Editing an antibody Fv against the bacterial antitoxin HicB

The target was HicB, possibly a single domain of it: MEKKVKYAAIYIKEPTGGYSVSVPSLPGCFSQGETLEEAKVNIAEAIESHLESLRADGEDVPAPEEELVSSITVSVPQPVTS

The starting Fv, numbered sequentially along each chain, was: VH: QVQLQESGPGLVKPSETLSLTCTVSGGSISSRSYAWGWIRQPPGKGLEWIGSIYPRGSTIYNPSLKSRVTISVDTSKNQFSLKMNSMTAADTAVYYCARIRIHYSKKGPPTFYYFFGYWGQGTLVTVSS VL: QSALTQPPSVSGAPGQRVAISCTGSSANGVAEYGVHWYQQLPRTAPKLLIYGSDQRPSGVPDRFSGSQSGTSASLVITGLQPEDEADYFCQSLDDSPNPGVFGTGTKVTVL

The two are predicted to dock like this:
């Protein structure tokens, strides 16, 4: 019987193009992609390989369901112009 | 014993594309506990990571090189490969392939380590007209 | 800083103790991700010597040991042997999701 687990992924659009992606509940687990869709596929494989490493080493899987994400709106100070 | 061997041309002309292959023996490239990487070392200088690939094709590249690097895997041949476009004299180096161990540590803050447990013997690539 | 700093060289007589430092910032992952060490004998590929700051793989003599404190790590060689003359590199994960930030390298000379 296959268990499905969801991990939050954080995508950052890079200034030079493409995306980096990380998984907060698996510190050190990163990937990349040129499109968001590619980054999503790539991080899925990275997560699976990291979970396999835990299984192979007899370690417990970190619990992903305690993550909360929100957006907070703030005012940005204006830069000082010369 | 896992063994890695680089193969490919030792001489590349400026502006051309380098193509190298790493053949893995004594173990399977499909093992999901590992990733596979390319590292280079200019003569007399230090080591620079180029990029890595997971068994089903997901890649991570050094940001300074990613615009000209492609890494691929062929699991039926137990091989992974490097292509690097637009070669210049600065790209002259010994190129190594390596197996990357993904290791979880609870020492200090829990996190994953990545280290290069097995290396090929290296192949010198000279960029010259 | 994206590079790990090592002394360019250290030396010792046979039987002596030498130490090699590897210093980074928190941005280079030494504080969070540990440090791995590689020995590169002349004209050969690097070989894993220490992983996870202090773990010795099978086949590595116990005269090689590693430790870490904060953003600094150390490789110690006791009972120095002529065959230990090599370059030594440290490596850690950096913040720019790259698995391989290597140190600048240290040449060990046996006198």
């Amino acid at each position: 019987m296959e268990k499905k687990v969801k991990y939050a992924a954080i995508y950052i659009k890079e200034p030079t193009g493409g995306y980096s992606v990380s998984v907060p509940s698996l510190p050190g687990c990163f990937s990349q992609g040129e499109t968001l869709e590619e980054a999503k596929v790539n991080i899925a494989e990275a997560i699976e390989s990291h979970l396999e490493s835990l299984r192979a080493d007899g370690e417990d899987v970190p619990a992903p369901e305690e993550e909360l994400v929100s957006s907070i709106t703030v005012s940005v100070p204006q830069p000082v112009t010369s | 014993q896992v063994q890695l061997q680089e193969s490919g041309p030792g001489l590349v002309k400026p502006s051309e594309t380098l193509s190298l292959t790493c053949t893995v023996s004594g173990g399977s490239i499909s093992s999901r506990s590992y990733a596979w990487g390319w590292i280079r070392q200019p003569p007399g200088k230090g080591l620079e990571w180029i990029g890595s690939i997971y068994p089903r094709g997901s890649t991570i590249y050094n940001p300074s090189l990613k615009s000209r690097v492609t890494i691929s895997v062929d699991t039926s041949k137990n091989q992974f490969s490097l292509k690097m476009n637009s070669m210049t004299a600065a790209d002259t180096a010994v190129y190594y392939c390596a197996r990357i161990r993904i290791h979880y540590s609870k020492k200090g803050p829990p996190t994953f380590y990545y280290f290069f447990g097995y290396w090929g013997q290296g192949t010198l690539v000279t960029v010259s007209s | 800083q994206s590079a790990l700093t090592q002394p360019p060289s250290v030396s010792g007589a046979p039987g002596q103790r030498v130490a090699i430092s590897c210093t980074g910032s928190s941005a280079n992952g030494v504080a969070e991700y540990g440090v791995h060490w590689y020995q590169q004998l002349p004209r050969t590929a690097p070989k894993l010597l220490i992983y996870g700051s202090d773990q010795r793989p099978s086949g590595v003599p116990d005269r090689f040991s590693g430790s870490q404190s904060g953003t600094s790590a150390s490789l110690v060689i006791t009972g120095l042997q002529p065959e230990d003359e090599a370059d030594y590199f440290c490596q850690s994960l950096d913040d720019s999701p790259n698995p391989g930030v290597f140190g600048t390298g240290t040449k060990v000379t046996v006198l």

All structures and binding effects here were predicted by computer rather than measured.

Step 1 was VH T59Y, and predicted engagement with the target intensified. In CDR-H2, Thr59 had only grazed target Ser31, Gln32 and Asn42. Tyr59 packed against target Gln32 and Glu38 and hydrogen-bonded to the Glu34 backbone, while its own backbone bonded to Ser31 and Gln32. The longer aromatic side chain probably helped seat the loop along this target strand. This became the running best.

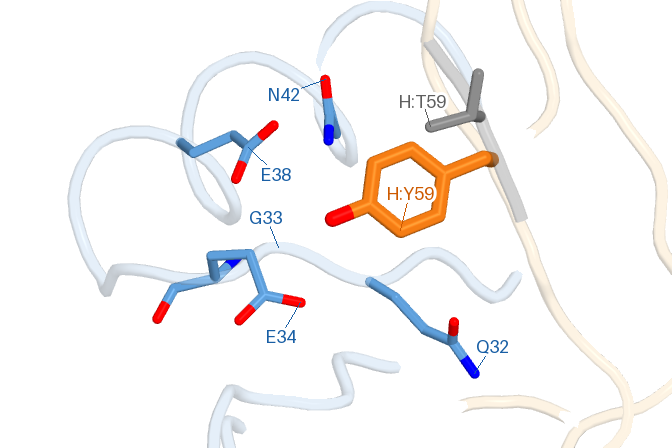
VH T59Y, with the old side chain gray, the new one orange, and target Gln32, Glu34, Glu38 and Asn42 blue. These views use one predicted model apiece and draw its polar contacts as dashes; some don't hold up in repeat predictions, and the text doesn't count them.

Step 2 put VH Y59S and VL P97Q in place, and the binder was expected to bind worse. Ser59 lost tyrosine's hydrogen bonds and packing, and Gln97 in CDR-L3 gave up proline's contact with target Phe30. Either loss could have mattered, and neither edit was kept.

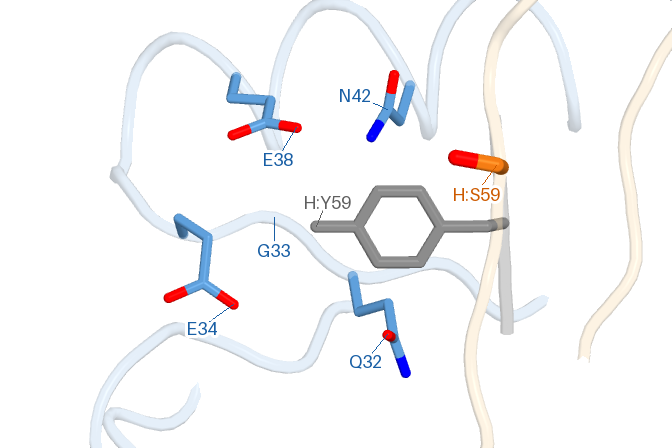
VH Y59S beside target Gln32, Glu34 and Glu38.

Bearing VH Y54N and I102P in step 3, the binder was predicted to bind far less strongly. Tyr54 in CDR-H2 had covered target helix residues Glu45, Ala46, Ser49 and His50, a surface the smaller asparagine hardly reached. In CDR-H3, Pro102 kept isoleucine's packing against target His50 but not Ser49 or Ser53, although its backbone bonded to Ser53. VH Tyr114 also lost target Gly28 and His50. The pair was dropped.

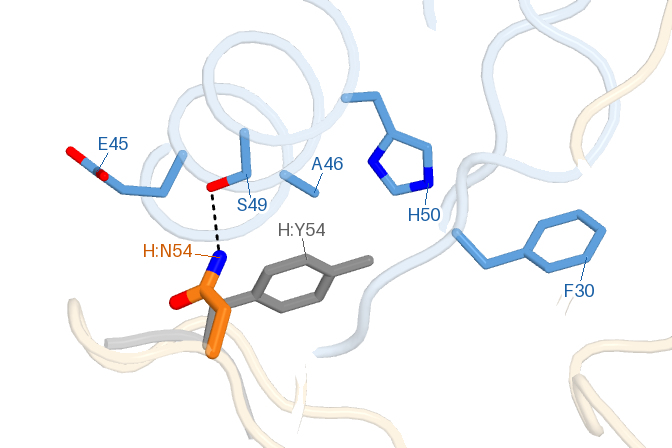
VH Y54N with target Glu45, Ala46, Ser49 and His50.

Step 4 combined VH Y54W, I60E and P110A, and modelled engagement faded sharply. Tyr54 had rested on the target helix and Ile60 on target Phe30, while Pro110 in CDR-H3 only brushed target Pro27. The variant could not be placed reliably, so its contacts were unknown. An oversized ring or a charge beside Phe30 might have been responsible.

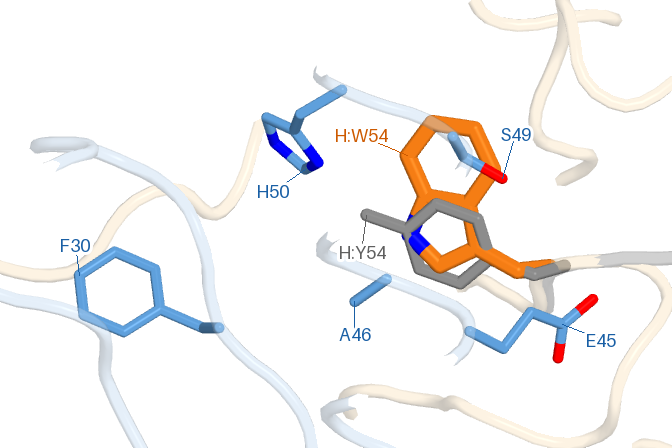
VH Y54W laid onto the earlier pose, near target Phe30, Glu45 and His50.

With VH S58P alone in step 5, computed binding was much worse, and no dependable complex emerged. Ser58 in CDR-H2 had hydrogen-bonded to target Ser31 and the Asn42 backbone, and through its own backbone to Glu45. Proline lacks both the hydroxyl and the backbone NH and restricts loop shape, so it probably could not sustain that network.

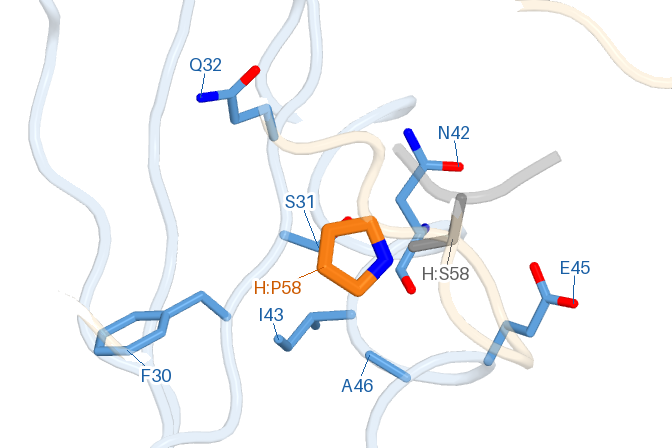
VH S58P laid onto the earlier pose, near target Ser31, Asn42 and Glu45.

Carrying VH R56Y and Y104F in step 6, the binder was expected to bind far more weakly. Arg56 in CDR-H2 had formed salt bridges with target Glu45 and Glu48, and Tyr104 in CDR-H3 had leaned on target Leu54 and Pro62. The new arrangement was uncertain. Losing a positive charge beside the glutamates seemed the likelier cause, though it was not tested alone.

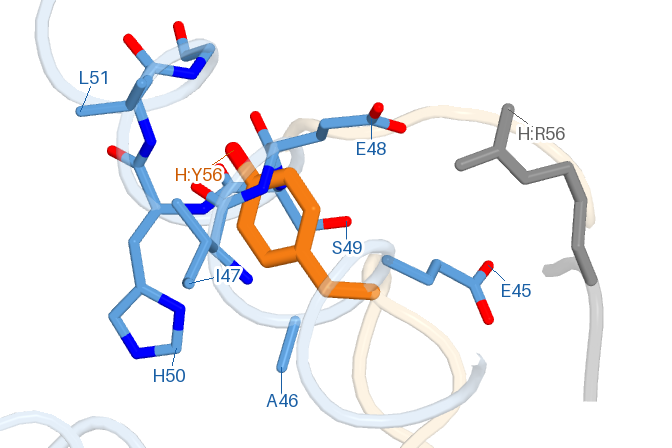
VH R56Y overlaid on the earlier pose, with target Glu45 and Glu48.

Step 7 made VH Y59L, F112R and Y114F, and predicted engagement fell steeply, leaving no trustworthy placement. Besides replacing Tyr59, it removed the Tyr114 hydroxyl, the likely partner of target Gly28 and His50. It also put a charge where Phe112 in CDR-H3 had nestled among target Leu26, His50 and Leu54, presumably a poor match for that largely hydrophobic patch.

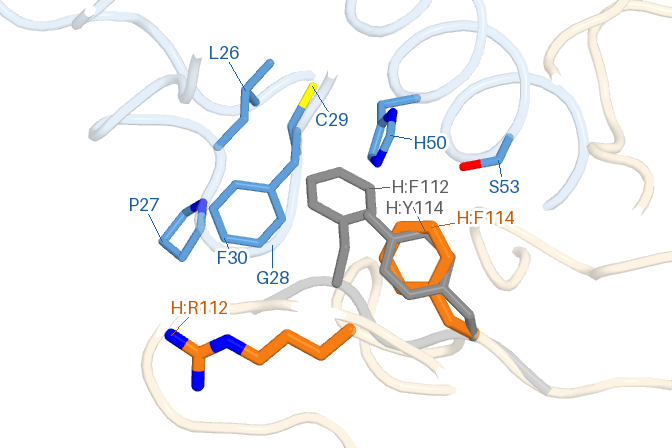
VH F112R and Y114F overlaid on the earlier pose, with target Leu26, Gly28 and His50.

With VH R56G and S58R in step 8, the binder was modelled to bind much worse, again without a reliable pose. An arginine further along the loop apparently could not stand in for the Arg56 salt bridges, and it may have crowded the spot where serine had fitted against target Asn42 and Glu45.

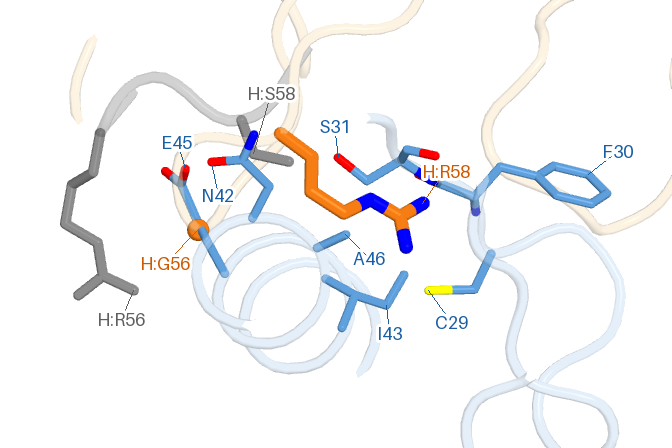
VH S58R and R56G overlaid on the earlier pose, with target Ser31, Asn42 and Glu45.

Bearing VH Y54R, R56Q and F112L in step 9, the binder had far weaker predicted binding. Arg54 still lay on target Glu45 and Ala46 and bonded to Ser49, but lost His50. Gln56 kept touching target Glu45 without the salt bridges. Leu112 contacted target Gly28 and His50, giving up Leu26, Leu54 and the backbone bond to Pro27. New contacts elsewhere evidently did not compensate, and the step 1 design remained the running best.

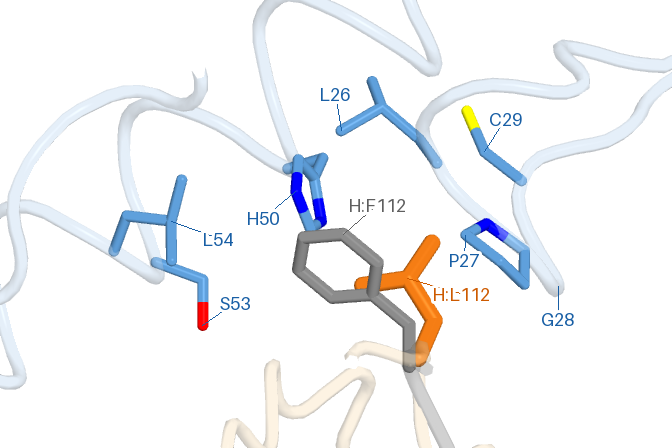
VH F112L among target Leu26, Pro27, His50 and Leu54.

Step 10 paired VH I102H with VL S96N, and computed engagement strengthened. His102 kept the packing against target Ser49 and His50 and traded packing on Ser53 for a bond from its own backbone. Position 96 in CDR-L3 had no lasting contact before or after. A polar ring plausibly suited this polar helix face, although neither edit was isolated. VH Tyr114 lost the same contacts as in step 3, suggesting they were dispensable. Both edits joined the running best.

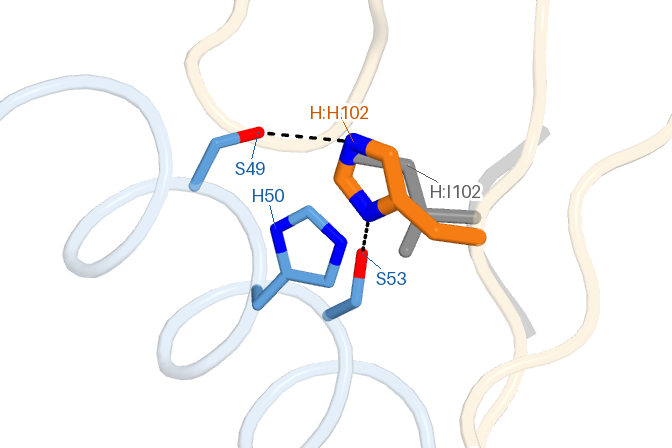
VH I102H against target Ser49, His50 and Ser53.

With VH Y59T and G108E in step 11, the binder was predicted to bind worse. Returning to threonine erased tyrosine's contacts, by then including a hydrogen bond to target Glu38. Position 108 in CDR-H3 made no consistent contact as either residue, so the reversion was the likelier cause, in line with step 1.

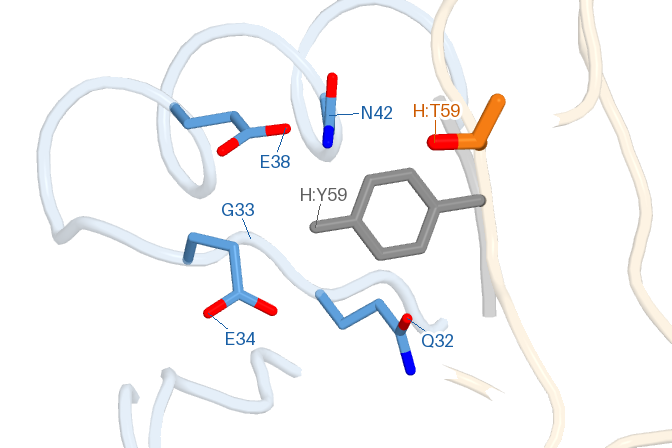
VH Y59T beside target Gln32, Glu34 and Glu38.

Carrying VH I60S and R101N plus VL L93I in step 12, the binder was expected to bind less strongly. Ser60 lost the packing against target Phe30, and Asn101 in CDR-H3 lost the salt bridge to target Asp57. VL Ile93 touched Phe30 as leucine had, which pointed toward the VH edits without separating them.

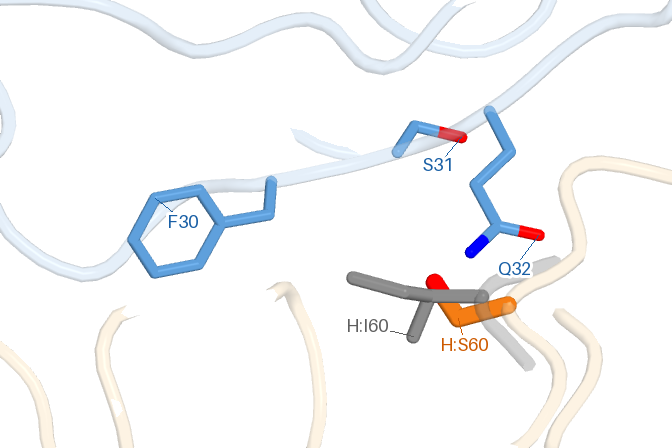
VH I60S near target Phe30, Ser31 and Gln32.

Step 13 combined VH S33K, Y61T and H102R, and modelled engagement dropped sharply. Lys33 in CDR-H1 packed against target Ala56, which serine had only skimmed. Thr61 in CDR-H2 kept the backbone bond to target Gln32, and Arg102 added hydrogen bonds to target Ser49 and His50. These contacts did not explain the drop, though VH Gly57 and Ser58 lost some hydrogen bonds, hinting that CDR-H2 had shifted.

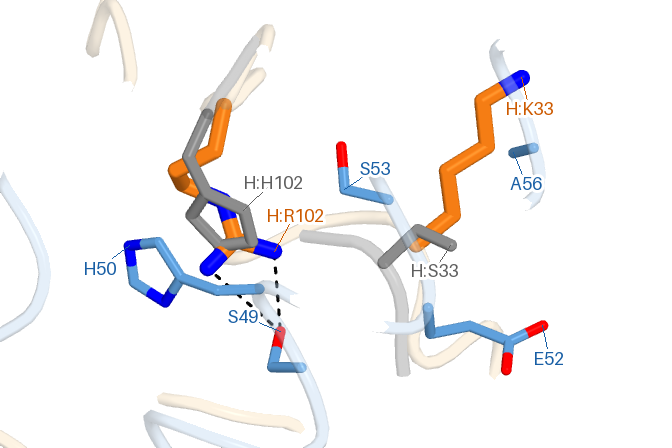
VH H102R and S33K with target Ser49, His50, Ser53 and Ala56.

With VH R32K, Y59R and P110L in step 14, predicted binding was far worse. Lys32 in CDR-H1 lost arginine's salt bridge to target Glu48, and Arg59 made only glancing contact where tyrosine had been anchored. Leu110 gained packing against target Pro62, apparently too little to offset this. The step 10 design stayed the running best.

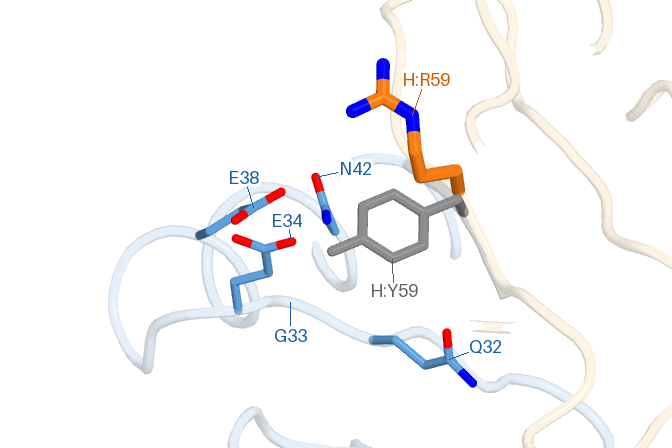
VH Y59R beside target Gln32, Glu34 and Glu38.

Bearing VH H103K with VL N98G and P99A in step 15, the binder was predicted to bind more strongly. In CDR-H3, His103 had scarcely reached target Asp57, whereas the longer, positively charged lysine formed a salt bridge with it. In CDR-L3, Gly98 now brushed target Phe30, and position 99 still had no stable contact. VL Tyr33 gained packing on target Gly28 and Phe30 as VL Leu93 and Pro97 let go of Phe30. The salt bridge, the repacking or both could have helped, and all these edits were kept.

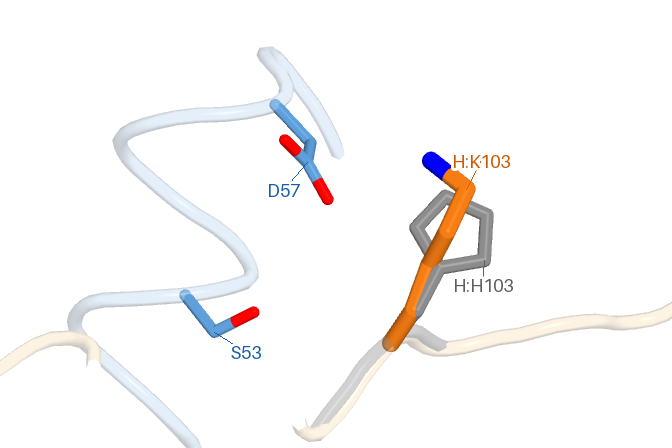
VH H103K near target Ser53 and Asp57.

Step 16 made VH R56N and R101T, and computed engagement faded greatly. Asn56 hydrogen-bonded to target Glu45 but lost the salt bridge to Glu48, and Thr101 lost the one to target Asp57. Neutral polar groups seemed poor substitutes for these charges, and the pair was discarded.

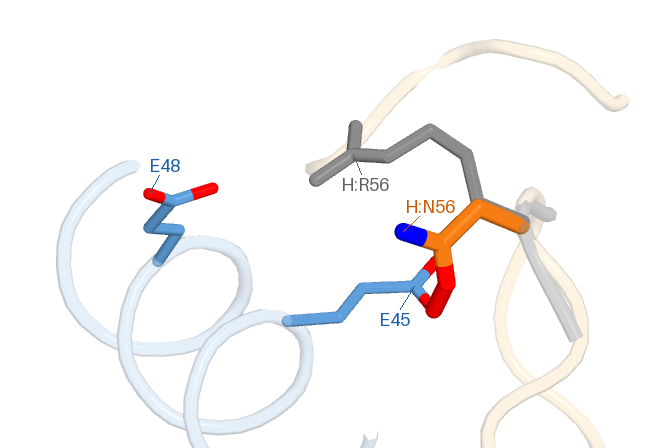
VH R56N beside target Glu45 and Glu48.

The overall best was the step 15 design, carrying VH T59Y, I102H and H103K with VL S96N, N98G and P99A. Its interface was confidently modelled, and it was predicted to bind far better than the start.

Its sequence was: VH: QVQLQESGPGLVKPSETLSLTCTVSGGSISSRSYAWGWIRQPPGKGLEWIGSIYPRGSYIYNPSLKSRVTISVDTSKNQFSLKMNSMTAADTAVYYCARIRHKYSKKGPPTFYYFFGYWGQGTLVTVSS VL: QSALTQPPSVSGAPGQRVAISCTGSSANGVAEYGVHWYQQLPRTAPKLLIYGSDQRPSGVPDRFSGSQSGTSASLVITGLQPEDEADYFCQSLDDNPGAGVFGTGTKVTVL

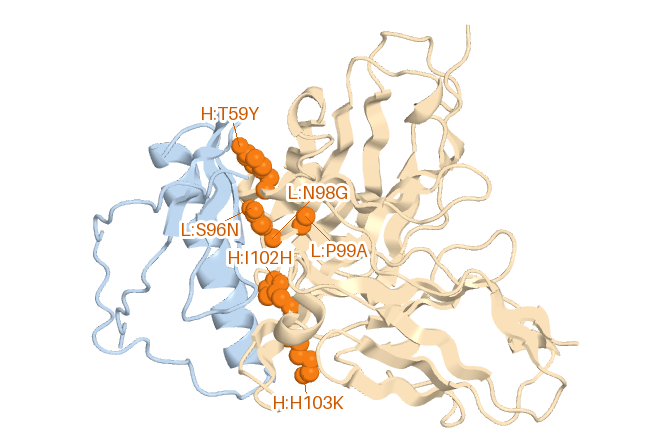
The final complex, with the target pale blue, the binder pale orange and side chains differing from the start as orange spheres.

For HicB, the predictions favored a binder led by VH, with positive charge facing the target's acidic residues: Arg56 at Glu45 and Glu48, and Arg101 and Lys103 at Asp57. They favored rings at VH Tyr59 against target Gln32 and Glu38, VH Tyr54 and His102 along the helix around Ser49, and VH Phe112 between target Leu26 and Leu54. A small hydrogen-bonding serine suited VH 58, while VH Ile60 and VL Tyr33 gave target Phe30 hydrophobic cover. Only Tyr59 and Ser58 were supported by single edits, so the rest remained inferences. The predictions argued against proline at VH 58, neutralizing VH Arg56 and Arg101, and trading those VH rings for smaller side chains or arginine, however acidic the target looked.